User: The target is a DUF4440 domain-containing protein from Actinomycetes.

Target sequence: MLYQSPADFCAKYAKVRNRDKAGGFGEMSTLDKVTVVSETSDTARVEALWYTSGHDPDSGYYDAFERVAFVLVKRHDGWRLHSEENLGYEDN

Starting nanobody: QVQLQESGGGLVQAGGSLRLSCAVSGITVSNYYMYWYRQAPGKQRELVAIINAGGRINYADSAKGRFTISRDNTKNTVYLQMDNLKPEDTAVYYCNAQTLLFEYWGQGTQVTVSS

Here is the predicted structure of the unmutated complex.
Amino acid sequence: MLYQSPADFCAKYAKVRNRDKAGGFGEMSTLDKVTVVSETSDTARVEALWYTSGHDPDSGYYDAFERVAFVLVKRHDGWRLHSEENLGYEDN
Amino acid sequence: QVQLQESGGGLVQAGGSLRLSCAVSGITVSNYYMYWYRQAPGKQRELVAIINAGGRINYADSAKGRFTISRDNTKNTVYLQMDNLKPEDTAVYYCNAQTLLFEYWGQGTQVTVSS
Repeated sequence: MLYQSPADFCAKYAKVRNRDKAGGFGEMSTLDKVTVVSETSDTARVEALWYTSGHDPDSGYYDAFERVAFVLVKRHDGWRLHSEENLGYEDN
Repeated sequence: QVQLQESGGGLVQAGGSLRLSCAVSGITVSNYYMYWYRQAPGKQRELVAIINAGGRINYADSAKGRFTISRDNTKNTVYLQMDNLKPEDTAVYYCNAQTLLFEYWGQGTQVTVSS
């Protein structure tokens, strides 16, 4: 996927407002924010914060924040996603 | 490059057990939602088990009590222990890794349960 800028990546990413990856196992995630946290002429770091909630059959309701990081790199024809990493959960 | 490679499938008699492995390279499994899916001939692919990035686990009703998903972060590998196997468990089993933007699939491993 080719992006015009790191900000363009964030805008397109933000259109993913909700996620249910478990196919109805009761876990849902809502995007809280996505921001460019650093940028050079040819690289950028973007971070996304998700609010995740679900129901564990043993322990009941839970929620947490989930952080994801992206590295973007600039090529001659625009910006491309180089890598992504889930930084983990932080319980409320 | 991200690779997911399933192994451990085969032919087993009803009541038996198999342990599937999904060896992963190019990503760290503990940072991803990891799934097992299966697809029997003529049927839609169905979800079997999930382990999320935080380590929480869930199962489809058909797998509860018989199947166990786990991961070994030092080997970057996800497992599916299948016990008390039945002929209706016969399928190709797929490992799947997901982020918010990307989805990766293994090639699948055949499990055949004879009566």

All structures and binding changes here are computed predictions, unconfirmed by measurement.

What does the first step, G54D/N58D/T99G, do to the nanobody?

Expert: Predicted affinity is lower, so the starting design remains the template, the best design so far. In CDR2, G54 grazes target Y89 and N58 rests against target F25, while T99 in CDR3 hydrogen-bonds to target E84. Glycine lacks the hydroxyl for that bond, but the variant has no reliable pose to show which change matters.

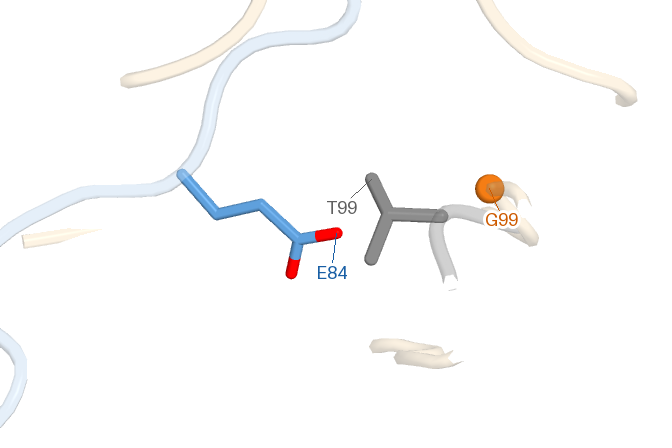
T99G near target E84, with the old side chain in gray, the new in orange and target residues in blue. The close-ups each come from a single predicted structure, whose polar contacts are dashed; the text follows the consensus of the predictions, so the two can differ.

User: How does Y35R/N52F/G54H fare?

Expert: It comes out behind in the prediction. The template's Y35, in CDR1, hydrogen-bonds to the backbone of target K21, and N52 to target E27 and Y89. Phenylalanine cannot make asparagine's bonds, though where the new side chains settle is uncertain.

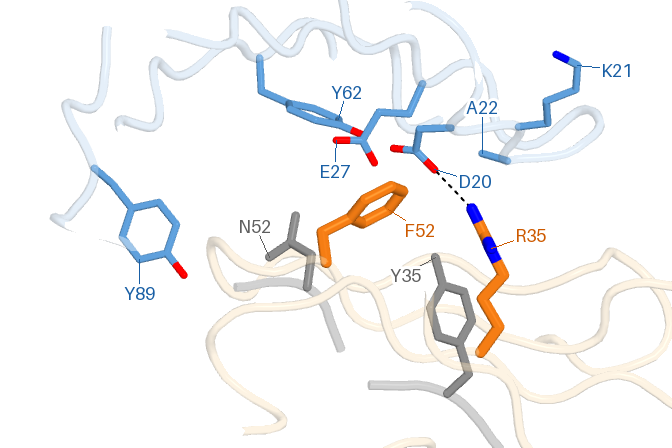
N52F and Y35R with target K21, E27 and Y89.

User: And N52S/G54N/L100G?

Expert: Computed binding goes down. L100 in CDR3 lies against target Y13, R19 and W50, and glycine strips away that nonpolar side chain. This may contribute, as may shortening N52, but no dependable pose emerges.

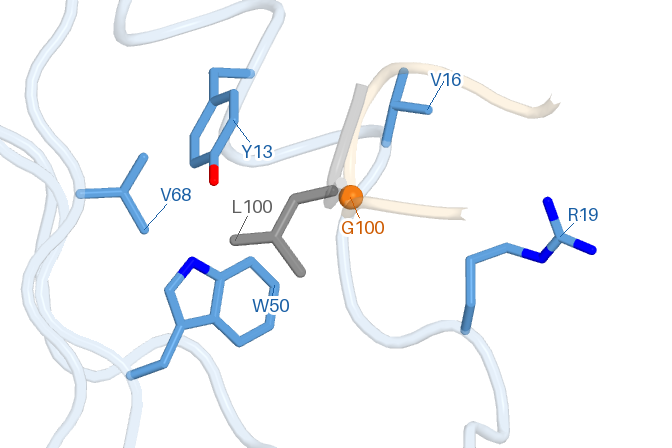
L100G beside target Y13, R19 and W50.

User: What about Y33K/Y59D/L100I?

Expert: This falls behind the template in the prediction. Y33 in CDR1 touches target K21 and hydrogen-bonds to target E27, whereas Y59 only brushes target F25. Both rings give way to charges, and L100 changes its branching. The new contacts are unresolved, leaving the cause open.

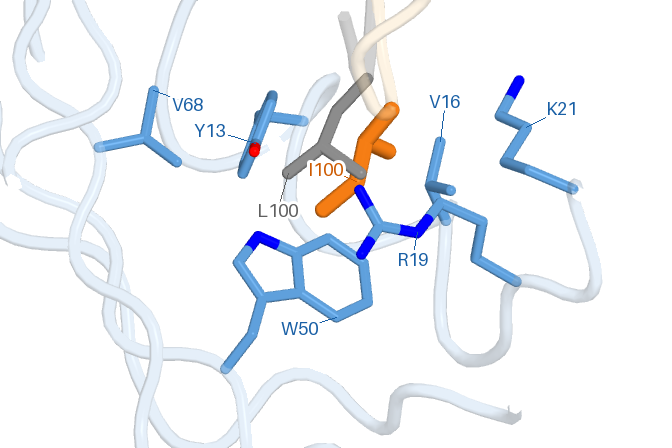
L100I laid onto the template's pose, near target Y13, R19 and W50.

User: What happens with N31Y/I50V/R56N?

Expert: Predicted affinity drops. In the template, N31 hydrogen-bonds with target N86, I50 meets target A22 and F25, and R56 forms a salt bridge with target D56. The variant cannot be placed confidently, and losing the positive charge is only one possible cost.

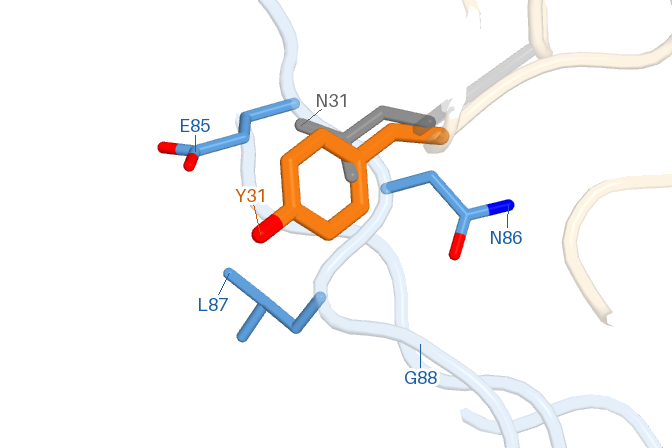
N31Y overlaid on the template's pose, beside target E85, N86 and L87.

User: Where does Y33N/Y35L/R56L land?

Expert: Behind the template in the prediction. It removes both tyrosines that meet target K21, along with the arginine paired with target D56. Smaller side chains may leave those patches poorly covered, although no trustworthy pose supports that inference.

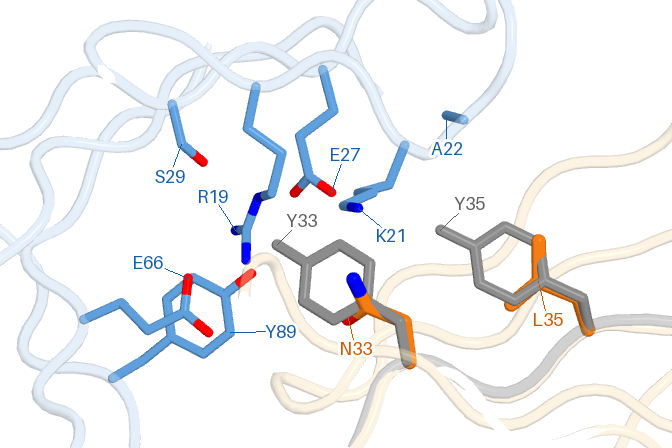
Y33N and Y35L laid onto the template's pose, with target K21 and E27.

User: What does Y33R/L100G give?

Expert: Lower predicted affinity. Arginine could in principle pair with target E27, while glycine again removes the leucine lying against target Y13 and W50. The pose is uncertain, and the combined result says little about arginine alone.

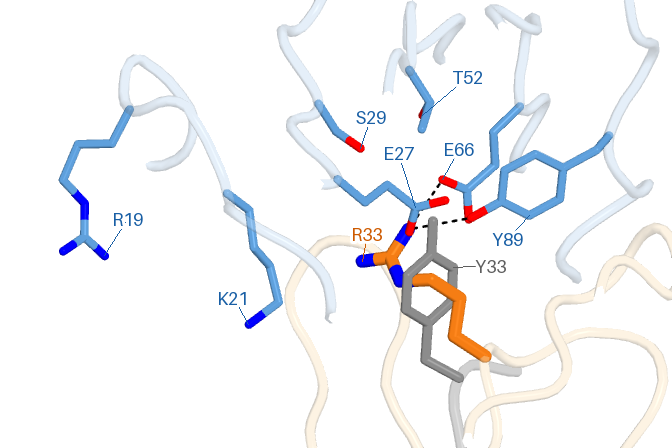
Y33R among target K21, E27 and E66.

User: How about Y35P/L100M/L101I?

Expert: Computed binding is about unchanged, and the template stays. P35 loses the tyrosine's bond to target K21, but the binder's Y33 gains one to that residue. M100 keeps target W50, exchanging Y13 and R19 for K21, S29 and E66. I101 keeps target Y13, exchanging F9 and F70 for V16. This aromatic patch seems to accept other nonpolar shapes, though gains and losses may be cancelling.

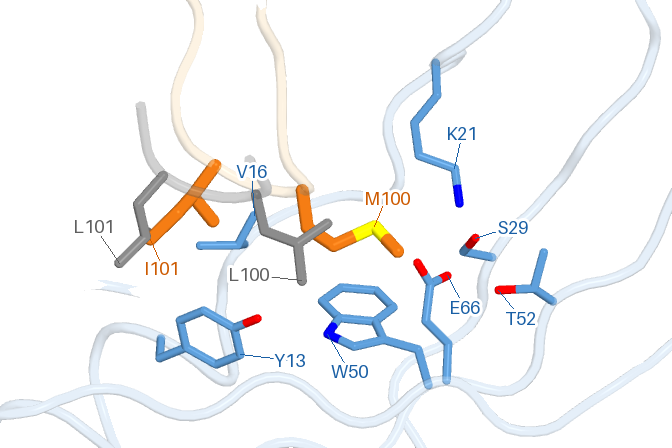
L100M and L101I with target Y13, V16, K21 and W50.

User: What follows from Y32K/I50D/N52E?

Expert: Computed binding falls. Y32 only skims target E84, but I50D puts a charge where the template meets target A22 and F25, and N52E puts an acid near target E27. Buried charge and repulsion are plausible costs, with no reliable pose to check them against.

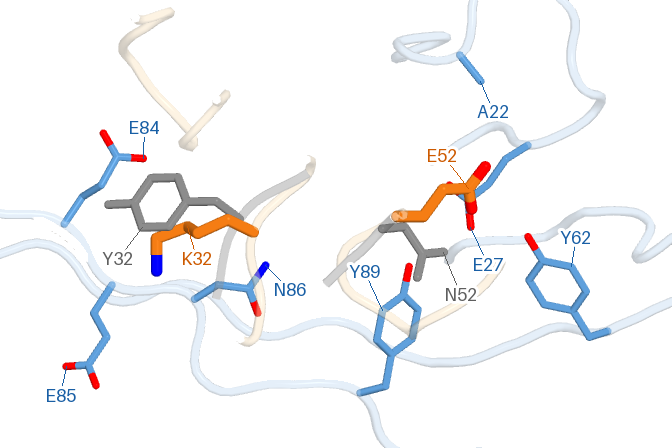
N52E and Y32K superimposed on the template's pose, near target E27, E84 and Y89.

User: And A53K/F102W?

Expert: The pair comes out behind in the prediction. A53 in CDR2 sits against target Y89, and F102 in CDR3 against target L81 and E84. Both replacements are bulkier and might crowd these sites, but their contacts are undetermined.

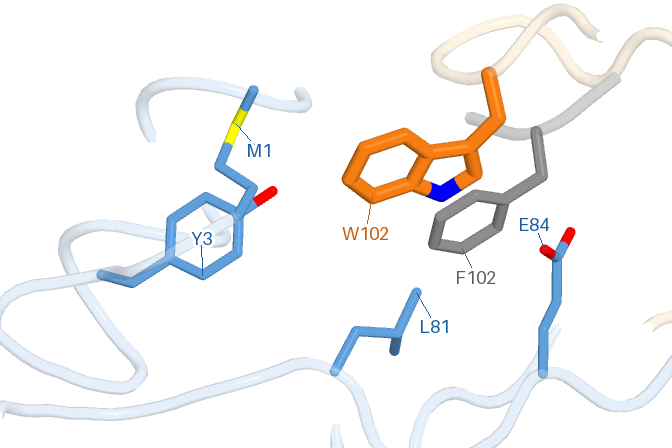
F102W near target Y3, L81 and E84.

User: What is the result of Y33P/R56V/T99Y?

Expert: Predicted affinity is lower. The side chains bonding to target E27, D56 and E84 are all replaced at once. Without a credible pose, the effect of a ring at binder position 99 cannot be separated from the other changes.

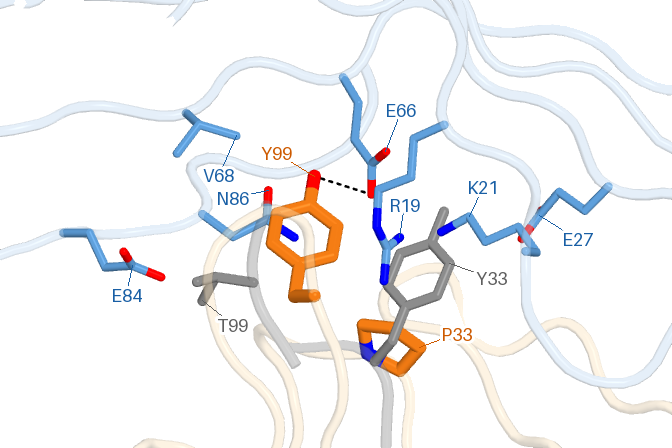
T99Y and Y33P with target K21, E27 and E84.

User: How does G54D/L100G compare?

Expert: It trails the template in the prediction, and its placement is unclear. Every variant carrying L100G has now fallen behind, which suggests that nonpolar bulk near target Y13 and W50 is useful. Still, that substitution never appears alone, and G54D also belongs to an earlier losing step.

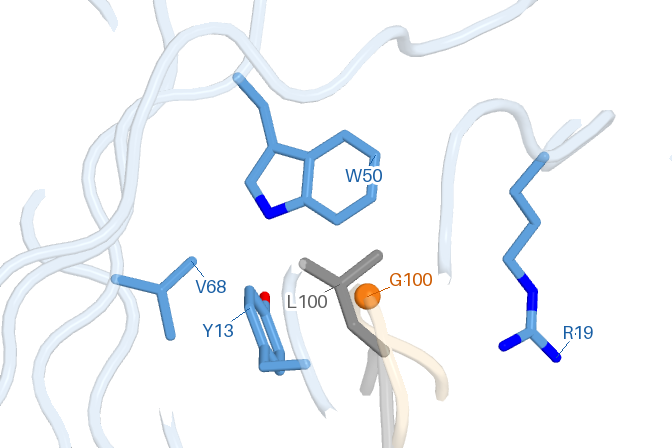
L100G with target Y13, R19, W50 and V68.

User: What about Y33R/N52K/T99F?

Expert: It comes out ahead in the prediction and becomes the template. Where Y33 hydrogen-bonds to target E27, R33 forms salt bridges with both E27 and E66. K52 gives up the bonds to target E27 and Y89 for one to Y62. F99 trades the bond to target E84 for contact with E66, V68 and N86.

The pose shifts too: L101 gains target V16 and loses F70, while I50 leaves target F25. A cation between two acids and a larger nonpolar surface plausibly help, but the three substitutions share the credit.

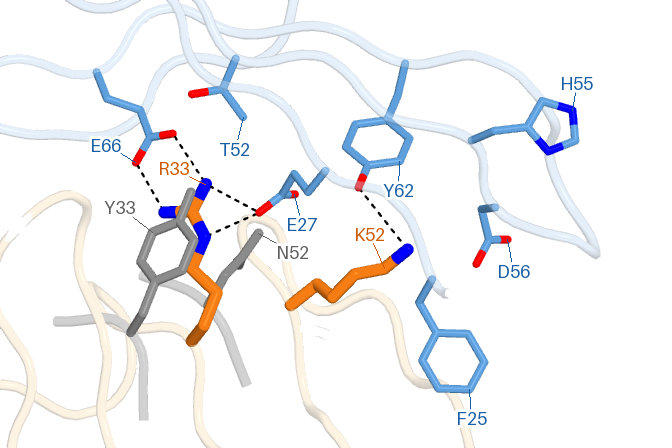
Y33R and N52K with target E27, Y62 and E66.

User: On that template, what does R33H/F102R do?

Expert: Predicted affinity holds roughly level, so neither substitution is kept. H33 replaces the salt bridges with a hydrogen bond to target E66 and contact with Y89. R102 swaps phenylalanine's contact with target F70 and E84 for a salt bridge to E84. Charge pairing gained in CDR3 may offset what CDR1 loses.

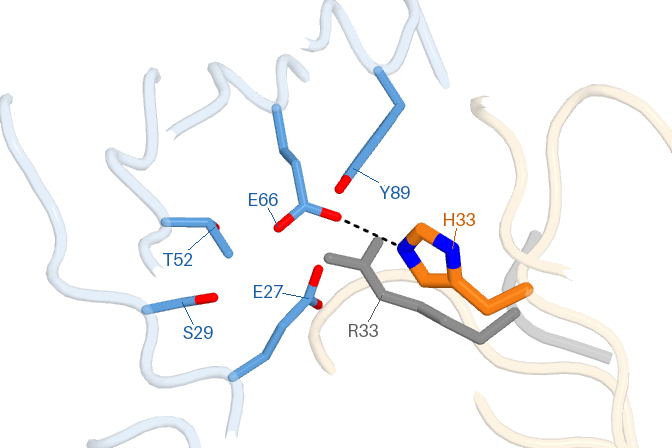
R33H beside target E27, E66 and Y89.

User: And Y35N/K52R/R56T?

Expert: Computed binding goes down sharply. In this template Y35 touches target A22, K52 bonds to target Y62, and R56 lies along target D56 and Y62 while pairing with D91. Threonine has neither arginine's reach nor its charge, a possible factor, though the variant's pose is unresolved.

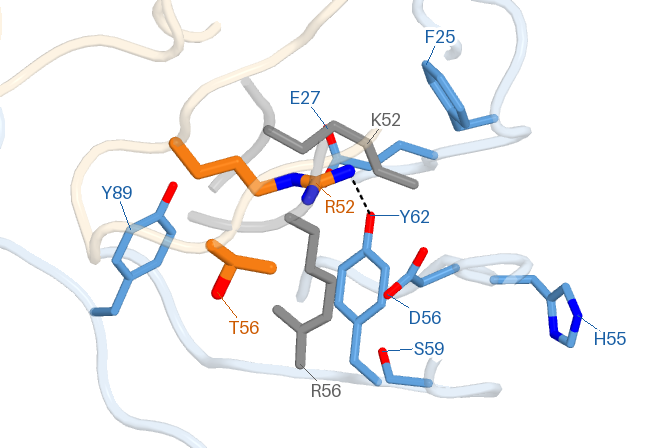
K52R and R56T near target D56, Y62 and Y89.

User: What comes of N58S/F102H?

Expert: Much lower predicted affinity. N58 rests on target F25, and F102 on target F70 and E84. Both replacements are smaller and may cover less surface. No firm pose is available, and the old contacts do not explain so large a drop.

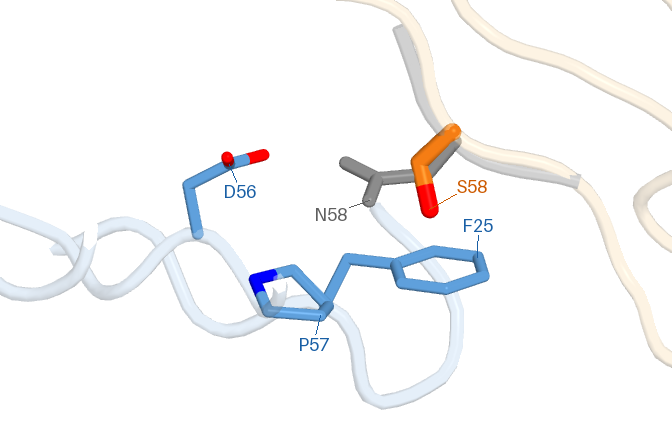
N58S laid onto the template's pose, with target F25, D56 and P57.

User: How does R33E/F99M turn out?

Expert: Far behind in the prediction. R33E reverses the charge facing target E27 and E66, so repulsion is a reasonable inference, especially as histidine is tolerated there alongside F102R. F99M also removes the ring against target V68, and the new arrangement is uncertain.

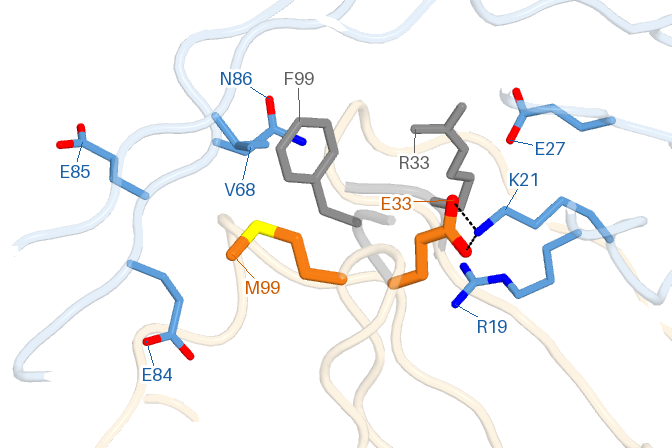
F99M and R33E with target E27, V68 and N86.

User: What happens with R56L/F102V/Y104Q?

Expert: Computed binding falls steeply. Leucine cannot pair with the acids near R56, valine offers target F70 less surface than F102 does, and Y104 has only a glancing contact with target E84 to lose. No convincing pose results. Every step replacing R56 has lost ground, though always with other substitutions.

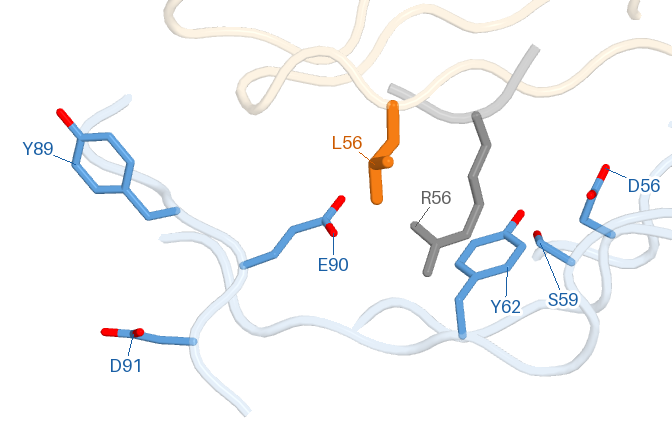
R56L near target D56, Y62 and D91.

User: And Y32N/A53P?

Expert: Predicted affinity is much higher, and this becomes the template. P53 keeps alanine's contact with target Y89 and adds a backbone hydrogen bond to it. N32 just brushes target N86, where Y32 has no stable contact.

The pose shifts again. In CDR1, T28 gains a hydrogen bond to target E85 and N31 reaches target L87 and G88. Meanwhile Y35 and L47 leave target A22, and R56 loses its bridge to target D91. Proline may stiffen CDR2, and the smaller N32 may let CDR1 settle closer, but neither is tested alone.

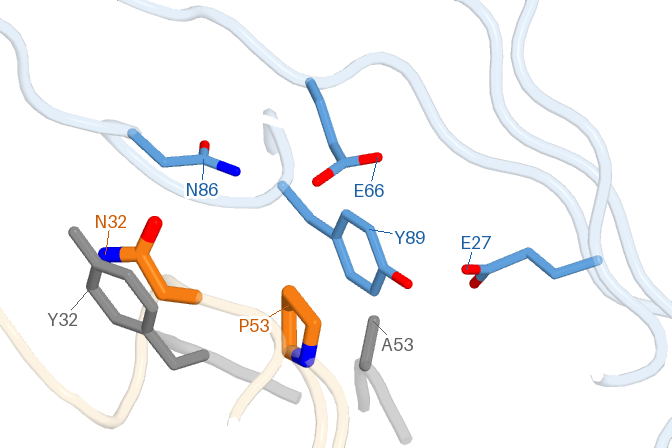
A53P and Y32N with target N86 and Y89.

User: Which design is best overall?

Expert: The template carrying Y32N/Y33R/N52K/A53P/T99F, which comes out far ahead of the start in the prediction. Its interface is modelled with moderate confidence.

Final sequence: QVQLQESGGGLVQAGGSLRLSCAVSGITVSNNRMYWYRQAPGKQRELVAIIKPGGRINYADSAKGRFTISRDNTKNTVYLQMDNLKPEDTAVYYCNAQFLLFEYWGQGTQVTVSS

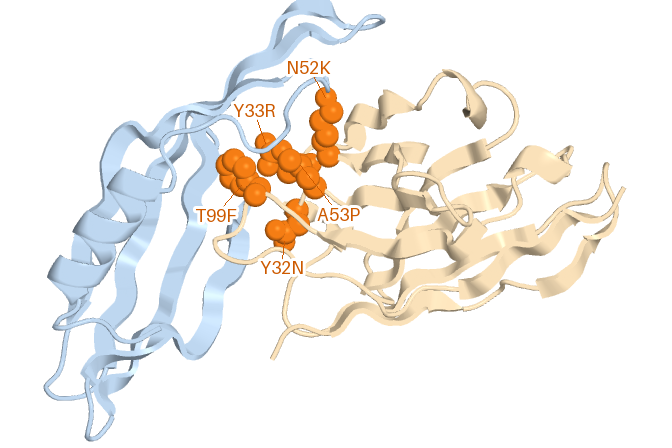
The whole final complex, with the target pale blue, the binder pale orange and side chains that differ from the start as orange spheres.

User: What does this target want from a binder?

Expert: In CDR1, the predictions favor arginine at 33, facing target E27 and E66, with small polar T28 and N31 bonding to target E85 and N86. In CDR2 they favor proline at 53 against target Y89 and long basic side chains at 52 and 56 around target Y62 and D56. Nonpolar I50 and framework L47 cover target F25.

CDR3 suits large hydrophobic side chains, although their partners change with the pose. In the final model F99 lies against target K21, W50 and V68, L100 along target E84 to N86, L101 against target F9 and Y13, and F102 against target L81. Target E84 takes hydrogen bonds from Y104 and the backbones of L101 and F102.

The predictions argue against acids at binder positions 33, 50 and 52, glycine at 100, shortening R56 and shrinking F102. All these preferences come from combined substitutions, so each is less certain than the combination it belongs to.